# Mutating a minibinder against aspartate 1-decarboxylase

The target is aspartate 1-decarboxylase: MLSRLLKCKIHRAVVTHAELHYEGSCAIDGVLMDLAGIREYEEIHVWNVTNGKRFTTYAIRGEDHSGIISVNGGAAHQAEVGDLVIIATFGDFTEVEANAHKPRLVYANPDNTVNHTANCIPVQVA

Starting binder: DSREEMERLVAALRANLRFPEGVKGERTARKALRRSLRVLAALIDEGGPEEDVEEFLSLIRAFGERMGATMFEEVLREVEEERR

Computed backbone of the complex, before any changes:
């Protein structure tokens, strides 16, 4: 039996480019992709914090240290320059893998540099 | 918050100016200018620090001028008319 779990997340990155004329994809600064463990062409889920929209596309590697987050093609109807997004990937895990799994979490600064990373989401307390 | 939105837009416009080859489009550029000028106007109304206002304005102008010789002035006029 496989469980589908969060594999990685880039949290609150800023959209820098939006272009309808390019092939559908999302280009992501390669430093962010490496830290999160996102492969080129991997399916990604993009959740737009600014406007509440969600879409699925695939990742394209952008220049390292560029701060690029580019939403291309039809997905450019779902985001504008300056929007905050969460980019997430999921994987299928066996029970043994799931018991040991820790997601890779990358928290971004407004310029899409890395603020910090983590491997758990804090427990909510009163 | 106008300050937080300014910070995001400053970073986005800087990345856009440094890496223009992957992103083109007059319509999307006008949207970004309009959004940025609206945030700038709000910062001015709120009495934002003069240095931040000047830096943001210079960046917005540079972005608009790269996208078209008259684009900054055209969009600025549109935003000013909206505020009347």
């Amino acid at each position: 039996m496989l469980s589908r779990l969060l594999k990685c997340k880039i949290h609150r990155a800023v959209v820098t480019h939006a272009e309808l004329h390019y092939e559908g994809s999302c280009a992501i600064d390669g430093v962010l992709m490496d830290l999160a463990g996102i492969r080129e062409y991997e399916e990604i889920h993009v959740w737009n914090v600014t406007n509440g929209k969600r879409f699925t596309t695939y990742a394209i590697r952008g220049e390292d240290h560029s701060g690029i987050i580019s939403v291309n093609g039809g997905a450019a109807h779902q985001a504008e320059v300056g929007d905050l997004v969460i980019i997430a990937t999921f994987g299928d895990f066996t029970e043994v893998e799931a018991n040991a799994h820790k997601p890779r979490l990358v928290y971004a600064n407004p310029d899409n540099t890395v603020n910090h990373t983590a491997n758990c989401i804090p427990v909510q307390v009163a | 918050d106008s300050r937080e939105e300014m910070e995001r837009l400053v970073a986005a416009l800087r990345a856009n100016l440094r890496f223009p080859e992957g992103v083109k489009g007059e319509r999307t550029a006008r949207k970004a200018l309009r959004r940025s000028l609206r945030v700038l106007a709000a910062l001015i109304d709120e009495g934002g620090p003069e240095e931040d206002v000047e830096e943001f304005l210079s960046l917005i102008r540079a972005f608009g001028e790269r996208m078209g010789a008259t684009m900054f002035e055209e969009v600025l006029r549109e935003v000013e008319e909206e505020r009347r």

All structures and outcomes here are computed predictions, not laboratory measurements.

## 1. R8E/L9E/F19M

Q: How does R8E/L9E/F19M compare with the starting binder?

A: It underperforms badly in silico, with no reliable placement on the target. Binder R8 originally rests against target V14 and L84, and binder L9 grazes target V81. Two carboxylates may suit this nonpolar patch poorly, though no mutation is tested alone.

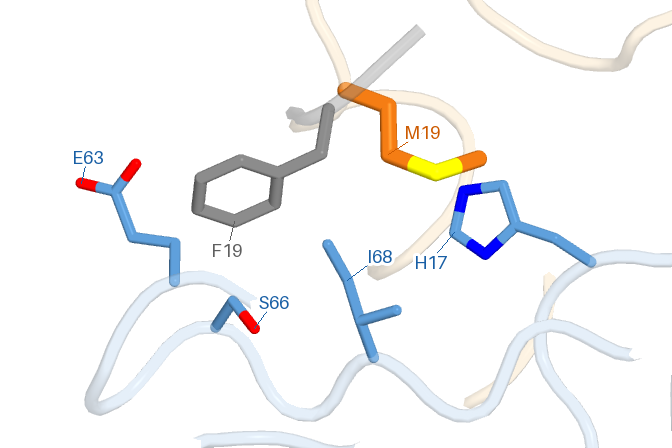
F19M overlaid on the earlier pose, with the old side chain gray, the new one orange and target H17, E63, S66 and I68 blue. Here and below, any dashes link polar atoms that lie close in one sampled model; the text goes by what most predictions agree on, which may be fewer bonds.

## 2. A15R/F19W

Q: What does A15R/F19W do?

A: It is predicted to impair binding. Binder R15 keeps alanine's contact with target T16 and adds hydrogen bonds to the target backbone at S66 and D111, while binder W19 loses phenylalanine's contact with target E63. The larger side chains may fit less comfortably.

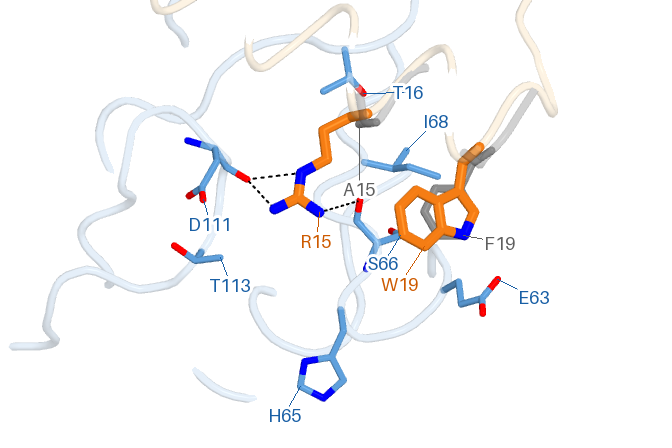
A15R/F19W near target T16, E63, S66, I68 and D111.

## 3. A15I/G25S

Q: How does A15I/G25S fare?

A: It outperforms the start in silico and becomes the best design so far. Binder I15 reaches beyond target T16 to G67 and I68, plausibly burying more nonpolar surface. Binder S25 trades glycine's backbone hydrogen bond to target E19 for contact with target H21. Either mutation could be responsible.

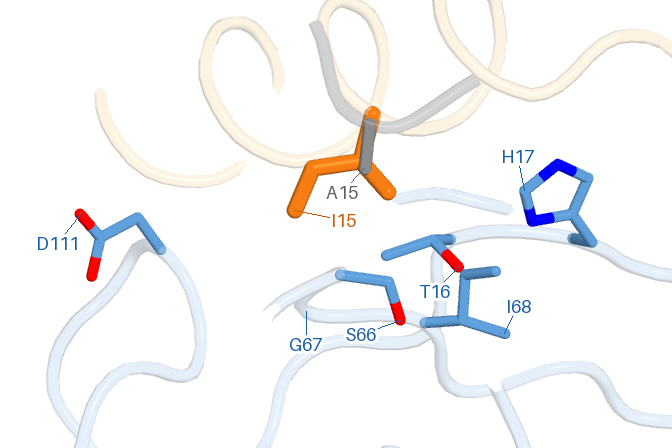
A15I beside target T16, G67 and I68.

## 4. V23L/K31M

Q: What follows from V23L/K31M?

A: The complex is predicted to be strongly destabilized. Uncharged binder M31 cannot keep lysine's salt bridge to target E80. Binder L23 only grazes target E19, and neighbouring binder K24 loses its backbone hydrogen bond there. Both losses may matter.

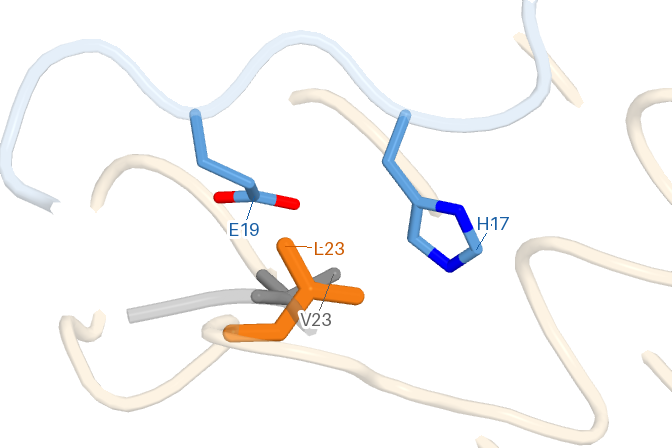
V23L near target H17 and E19.

## 5. L9V/S25E

Q: How does the L9V/S25E mutant perform?

A: It underperforms in silico. Binder V9, like leucine, hardly reaches the target. Binder E25 adds a hydrogen bond to target H21, but binder K24 and T28 lose theirs to target E19, so the longer side chain may unsettle the loop.

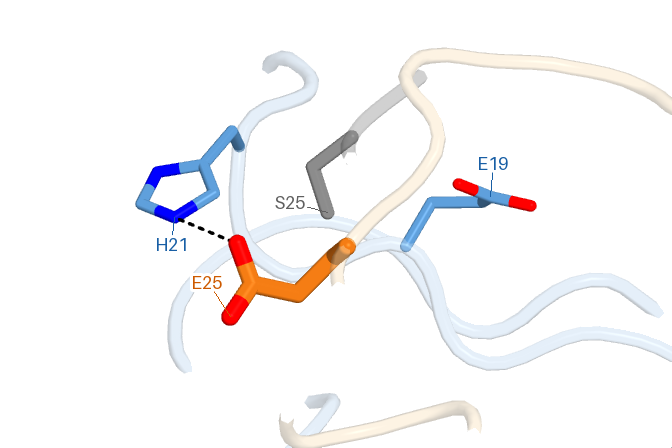
S25E beside target E19 and H21.

## 6. A11G/I60A

Q: What happens with A11G/I60A?

A: Predicted binding is severely impaired, and the binder shifts. Its G11 loses alanine's contact with target D111, while its position 60 has no lasting target contact either way. Glycine may loosen the first helix, and the smaller A60 may weaken the fold.

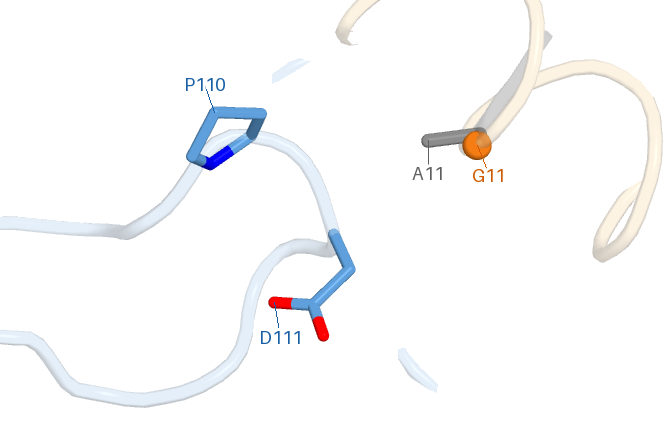
A11G near target P110 and D111.

## 7. I15Q/G22A

Q: What is the effect of I15Q/G22A?

A: This mutant greatly underperforms in silico. Binder Q15 hydrogen-bonds to the backbone of target S66 but gives up isoleucine's packing against target G67 and I68, possibly a poor exchange. Binder A22 gains closer contact with target H17, though replacing glycine may strain the loop.

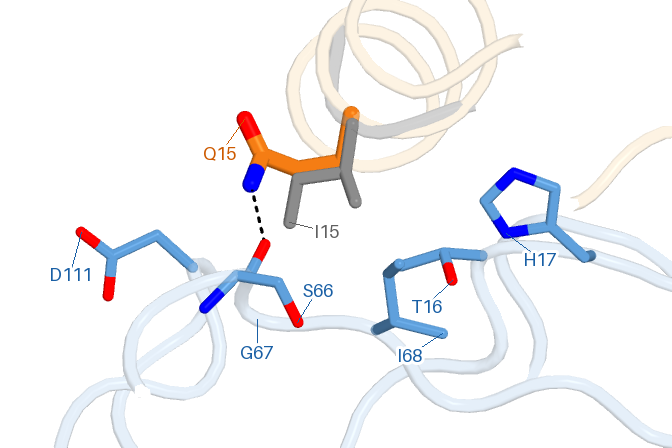
I15Q among target T16, S66, G67 and I68.

## 8. A11Y/K31N/R35D

Q: What comes of A11Y/K31N/R35D?

A: It is predicted to destabilize the complex severely, leaving no dependable pose. Binder A11, K31 and R35 previously meet target D111, E80 and V81, respectively. Tyrosine may crowd its site, and swapping two positive side chains for neutral and negative ones probably suits this acidic surface poorly.

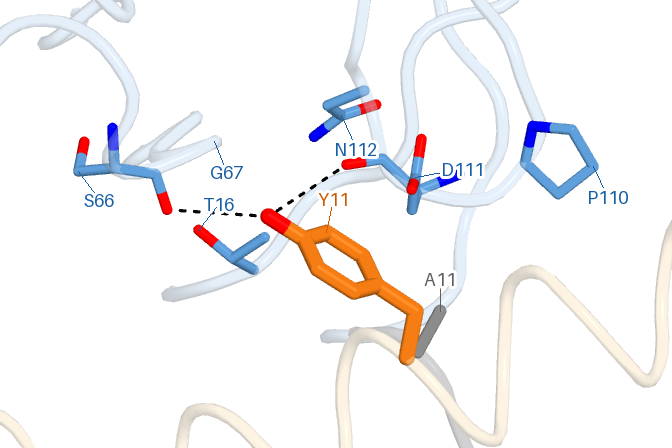
A11Y with target P110, D111 and N112.

## 9. N16K/V23I

Q: How does N16K/V23I compare?

A: It underperforms the best design so far by a wide margin in silico. Binder K16 forms a salt bridge with target E19 but loses asparagine's hydrogen bond to the backbone of target T16. Binder I23 makes no lasting contact, and binder K24 and T28 lose hydrogen bonds to target E19. Lysine may disturb this network.

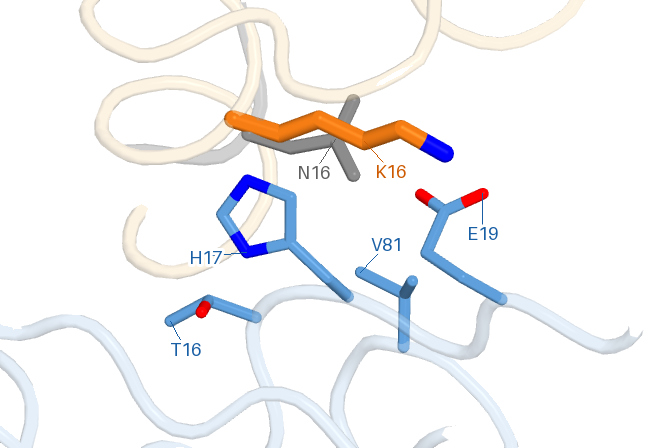
N16K near target T16, H17 and E19.

## 10. L9F/R35K

Q: What does L9F/R35K bring?

A: The pair is predicted to impair binding. Binder F9 presses against target V81 and G82, which leucine only brushes. Binder K35 exchanges arginine's hydrogen bond to the backbone of target V81 for a salt bridge to target E80. Aromatic bulk or the lost bond could be the cost.

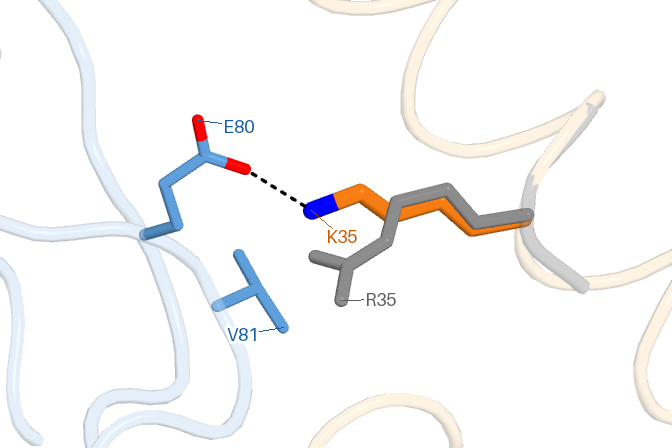
R35K beside target E80 and V81.

## 11. A12M/K31G

Q: Where does A12M/K31G stand?

A: It underperforms heavily in silico. Binder M12 covers target V14, T16, V81 and G82, which alanine scarcely reaches, but binder G31 loses the salt bridge to target E80. Glycine may also weaken the second helix, where binder R35 loses its hydrogen bond to target V81.

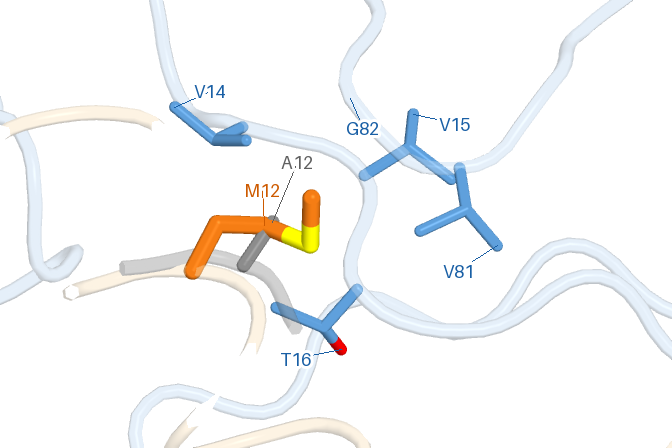
A12M among target V14, T16, V81 and G82.

## 12. L9F/A11L/N16Q

Q: How does the complex respond to L9F/A11L/N16Q?

A: A large destabilization is predicted. Binder F9 adds packing against target V81 and G82, and binder L11 against target V14 and N112. Binder Q16 keeps asparagine's contacts, but binder F19 loses its backbone hydrogen bond to target H17. The combined bulk may displace the loop.

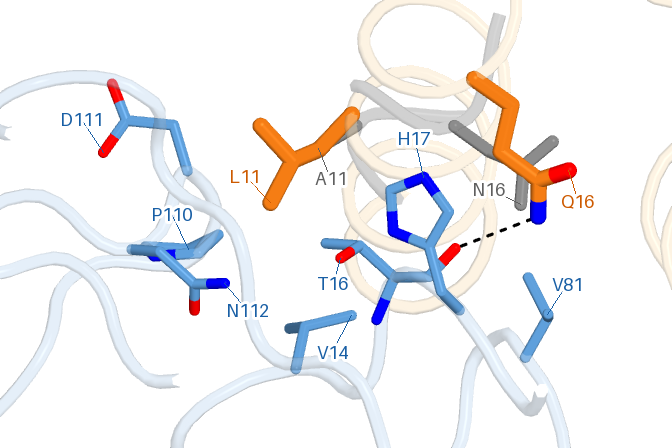
N16Q and A11L near target V14, T16, H17, D111 and N112.

## 13. V23N/S25D

Q: What results from V23N/S25D?

A: Binding is predicted to improve, and both mutations carry forward. Binder N23 remains peripheral, and binder D25 touches target H21 as serine does. Binder T28 moves its hydrogen bond from target E19 to the backbone of target A18. These contacts do not clearly explain the gain.

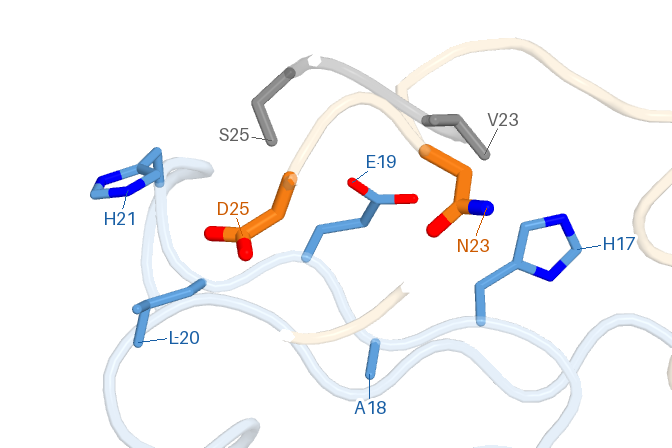
V23N/S25D with target H17, A18, E19 and H21.

## 14. F19M/K24I/D25S

Q: How does F19M/K24I/D25S perform?

A: It is predicted to stabilize the complex and becomes the best design so far. Binder M19 replaces a backbone hydrogen bond to target H17 with packing, and binder I24 also meets that histidine, where lysine had no lasting contact. Binder S25 hydrogen-bonds to target E19 through backbone and side chain. Together they may seat the loop more snugly.

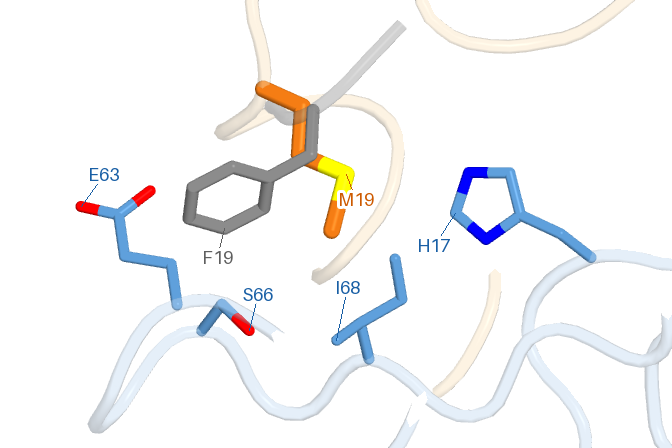
F19M beside target H17, E63, S66 and I68.

## 15. N23V/I24K/K31R

Q: What does N23V/I24K/K31R do?

A: It sharply impairs predicted binding. Binder V23 and K24 give up a hydrogen bond and packing, respectively, at target H17, although the lysine pairs with target E19. Binder R31 loses the salt bridge to target E80, suggesting that positive charge alone is insufficient there.

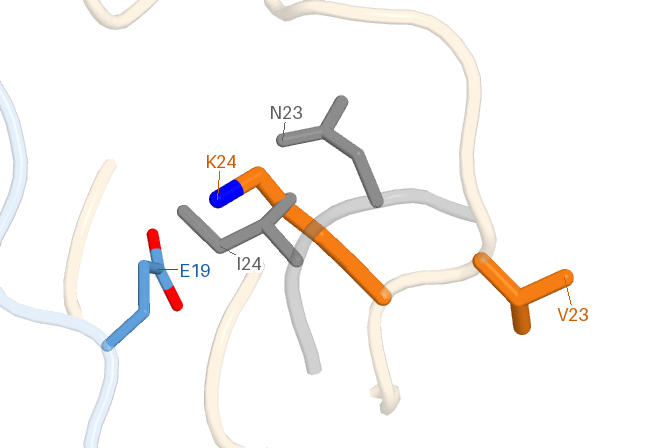
N23V/I24K near target E19, with the old binder overlaid on the new pose.

## 16. R3K/I24K/I60A

Q: How does R3K/I24K/I60A fare?

A: In silico it underperforms greatly, and the pose moves. Binder K24 again trades packing against target H17 for a salt bridge to target E19. Binder positions 3 and 60 make no lasting target contact, but both mutants containing I60A shift, hinting at a structural role for isoleucine.

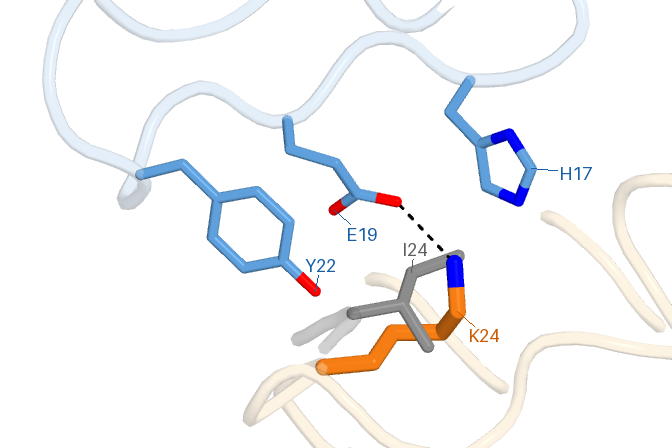
I24K near target H17, E19 and Y22, with the old binder overlaid on the new pose.

## 17. M19L/R35K

Q: What happens with M19L/R35K?

A: Predicted binding is essentially unchanged, and neither mutation is kept. Binder L19 retains contact with target I68 but not H17. Binder K35 preserves arginine's bonds to target V81 and D83 and takes over target E80 from binder K31, perhaps balancing the losses.

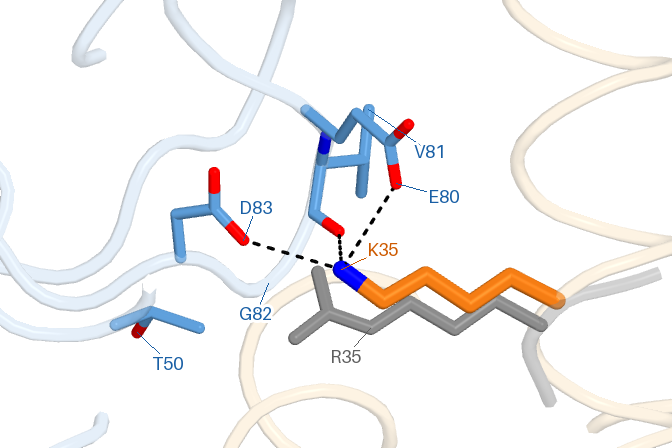
R35K beside target E80, V81, G82 and D83.

## What the predictions favor

The best design overall carries A15I/F19M/V23N/K24I/G25S and far outperforms the start in silico: DSREEMERLVAALRINLRMPEGNISERTARKALRRSLRVLAALIDEGGPEEDVEEFLSLIRAFGERMGATMFEEVLREVEEERR

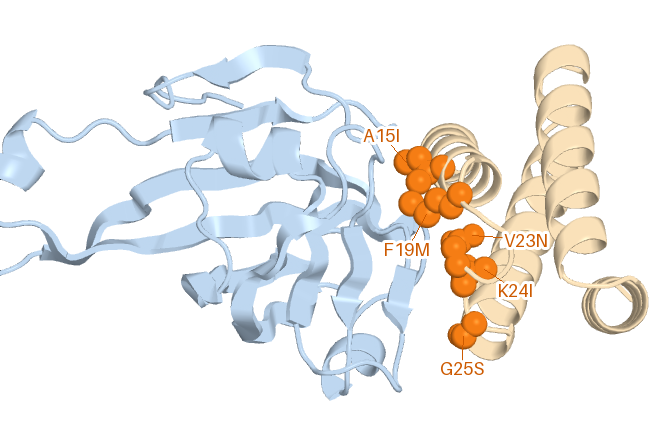
The final complex, with the target pale blue, the binder pale orange and side chains that differ from the start as orange spheres.

Because mutations come in groups, individual preferences are inferences. In the binder's first helix, the predictions favor R8 against target V14 and L84, small A11 against target P110 and D111, nonpolar I15 over target T16 and G67, and the short amide of N16 bonding to the backbone of target T16.

In the binder's loop, they favor nonpolar residues at 19 and 24 and polar N23 around target H17, with small S25 bonding to target E19. In its second helix, they favor T28 bonding to target A18 and E19, and positive K31 and R35 facing target E80 and D83.

They disfavor acids at binder positions 8, 9 and 35, glycine in the contacting helices, extra bulk at binder positions 9 and 11, replacing binder K31 and shrinking binder I60.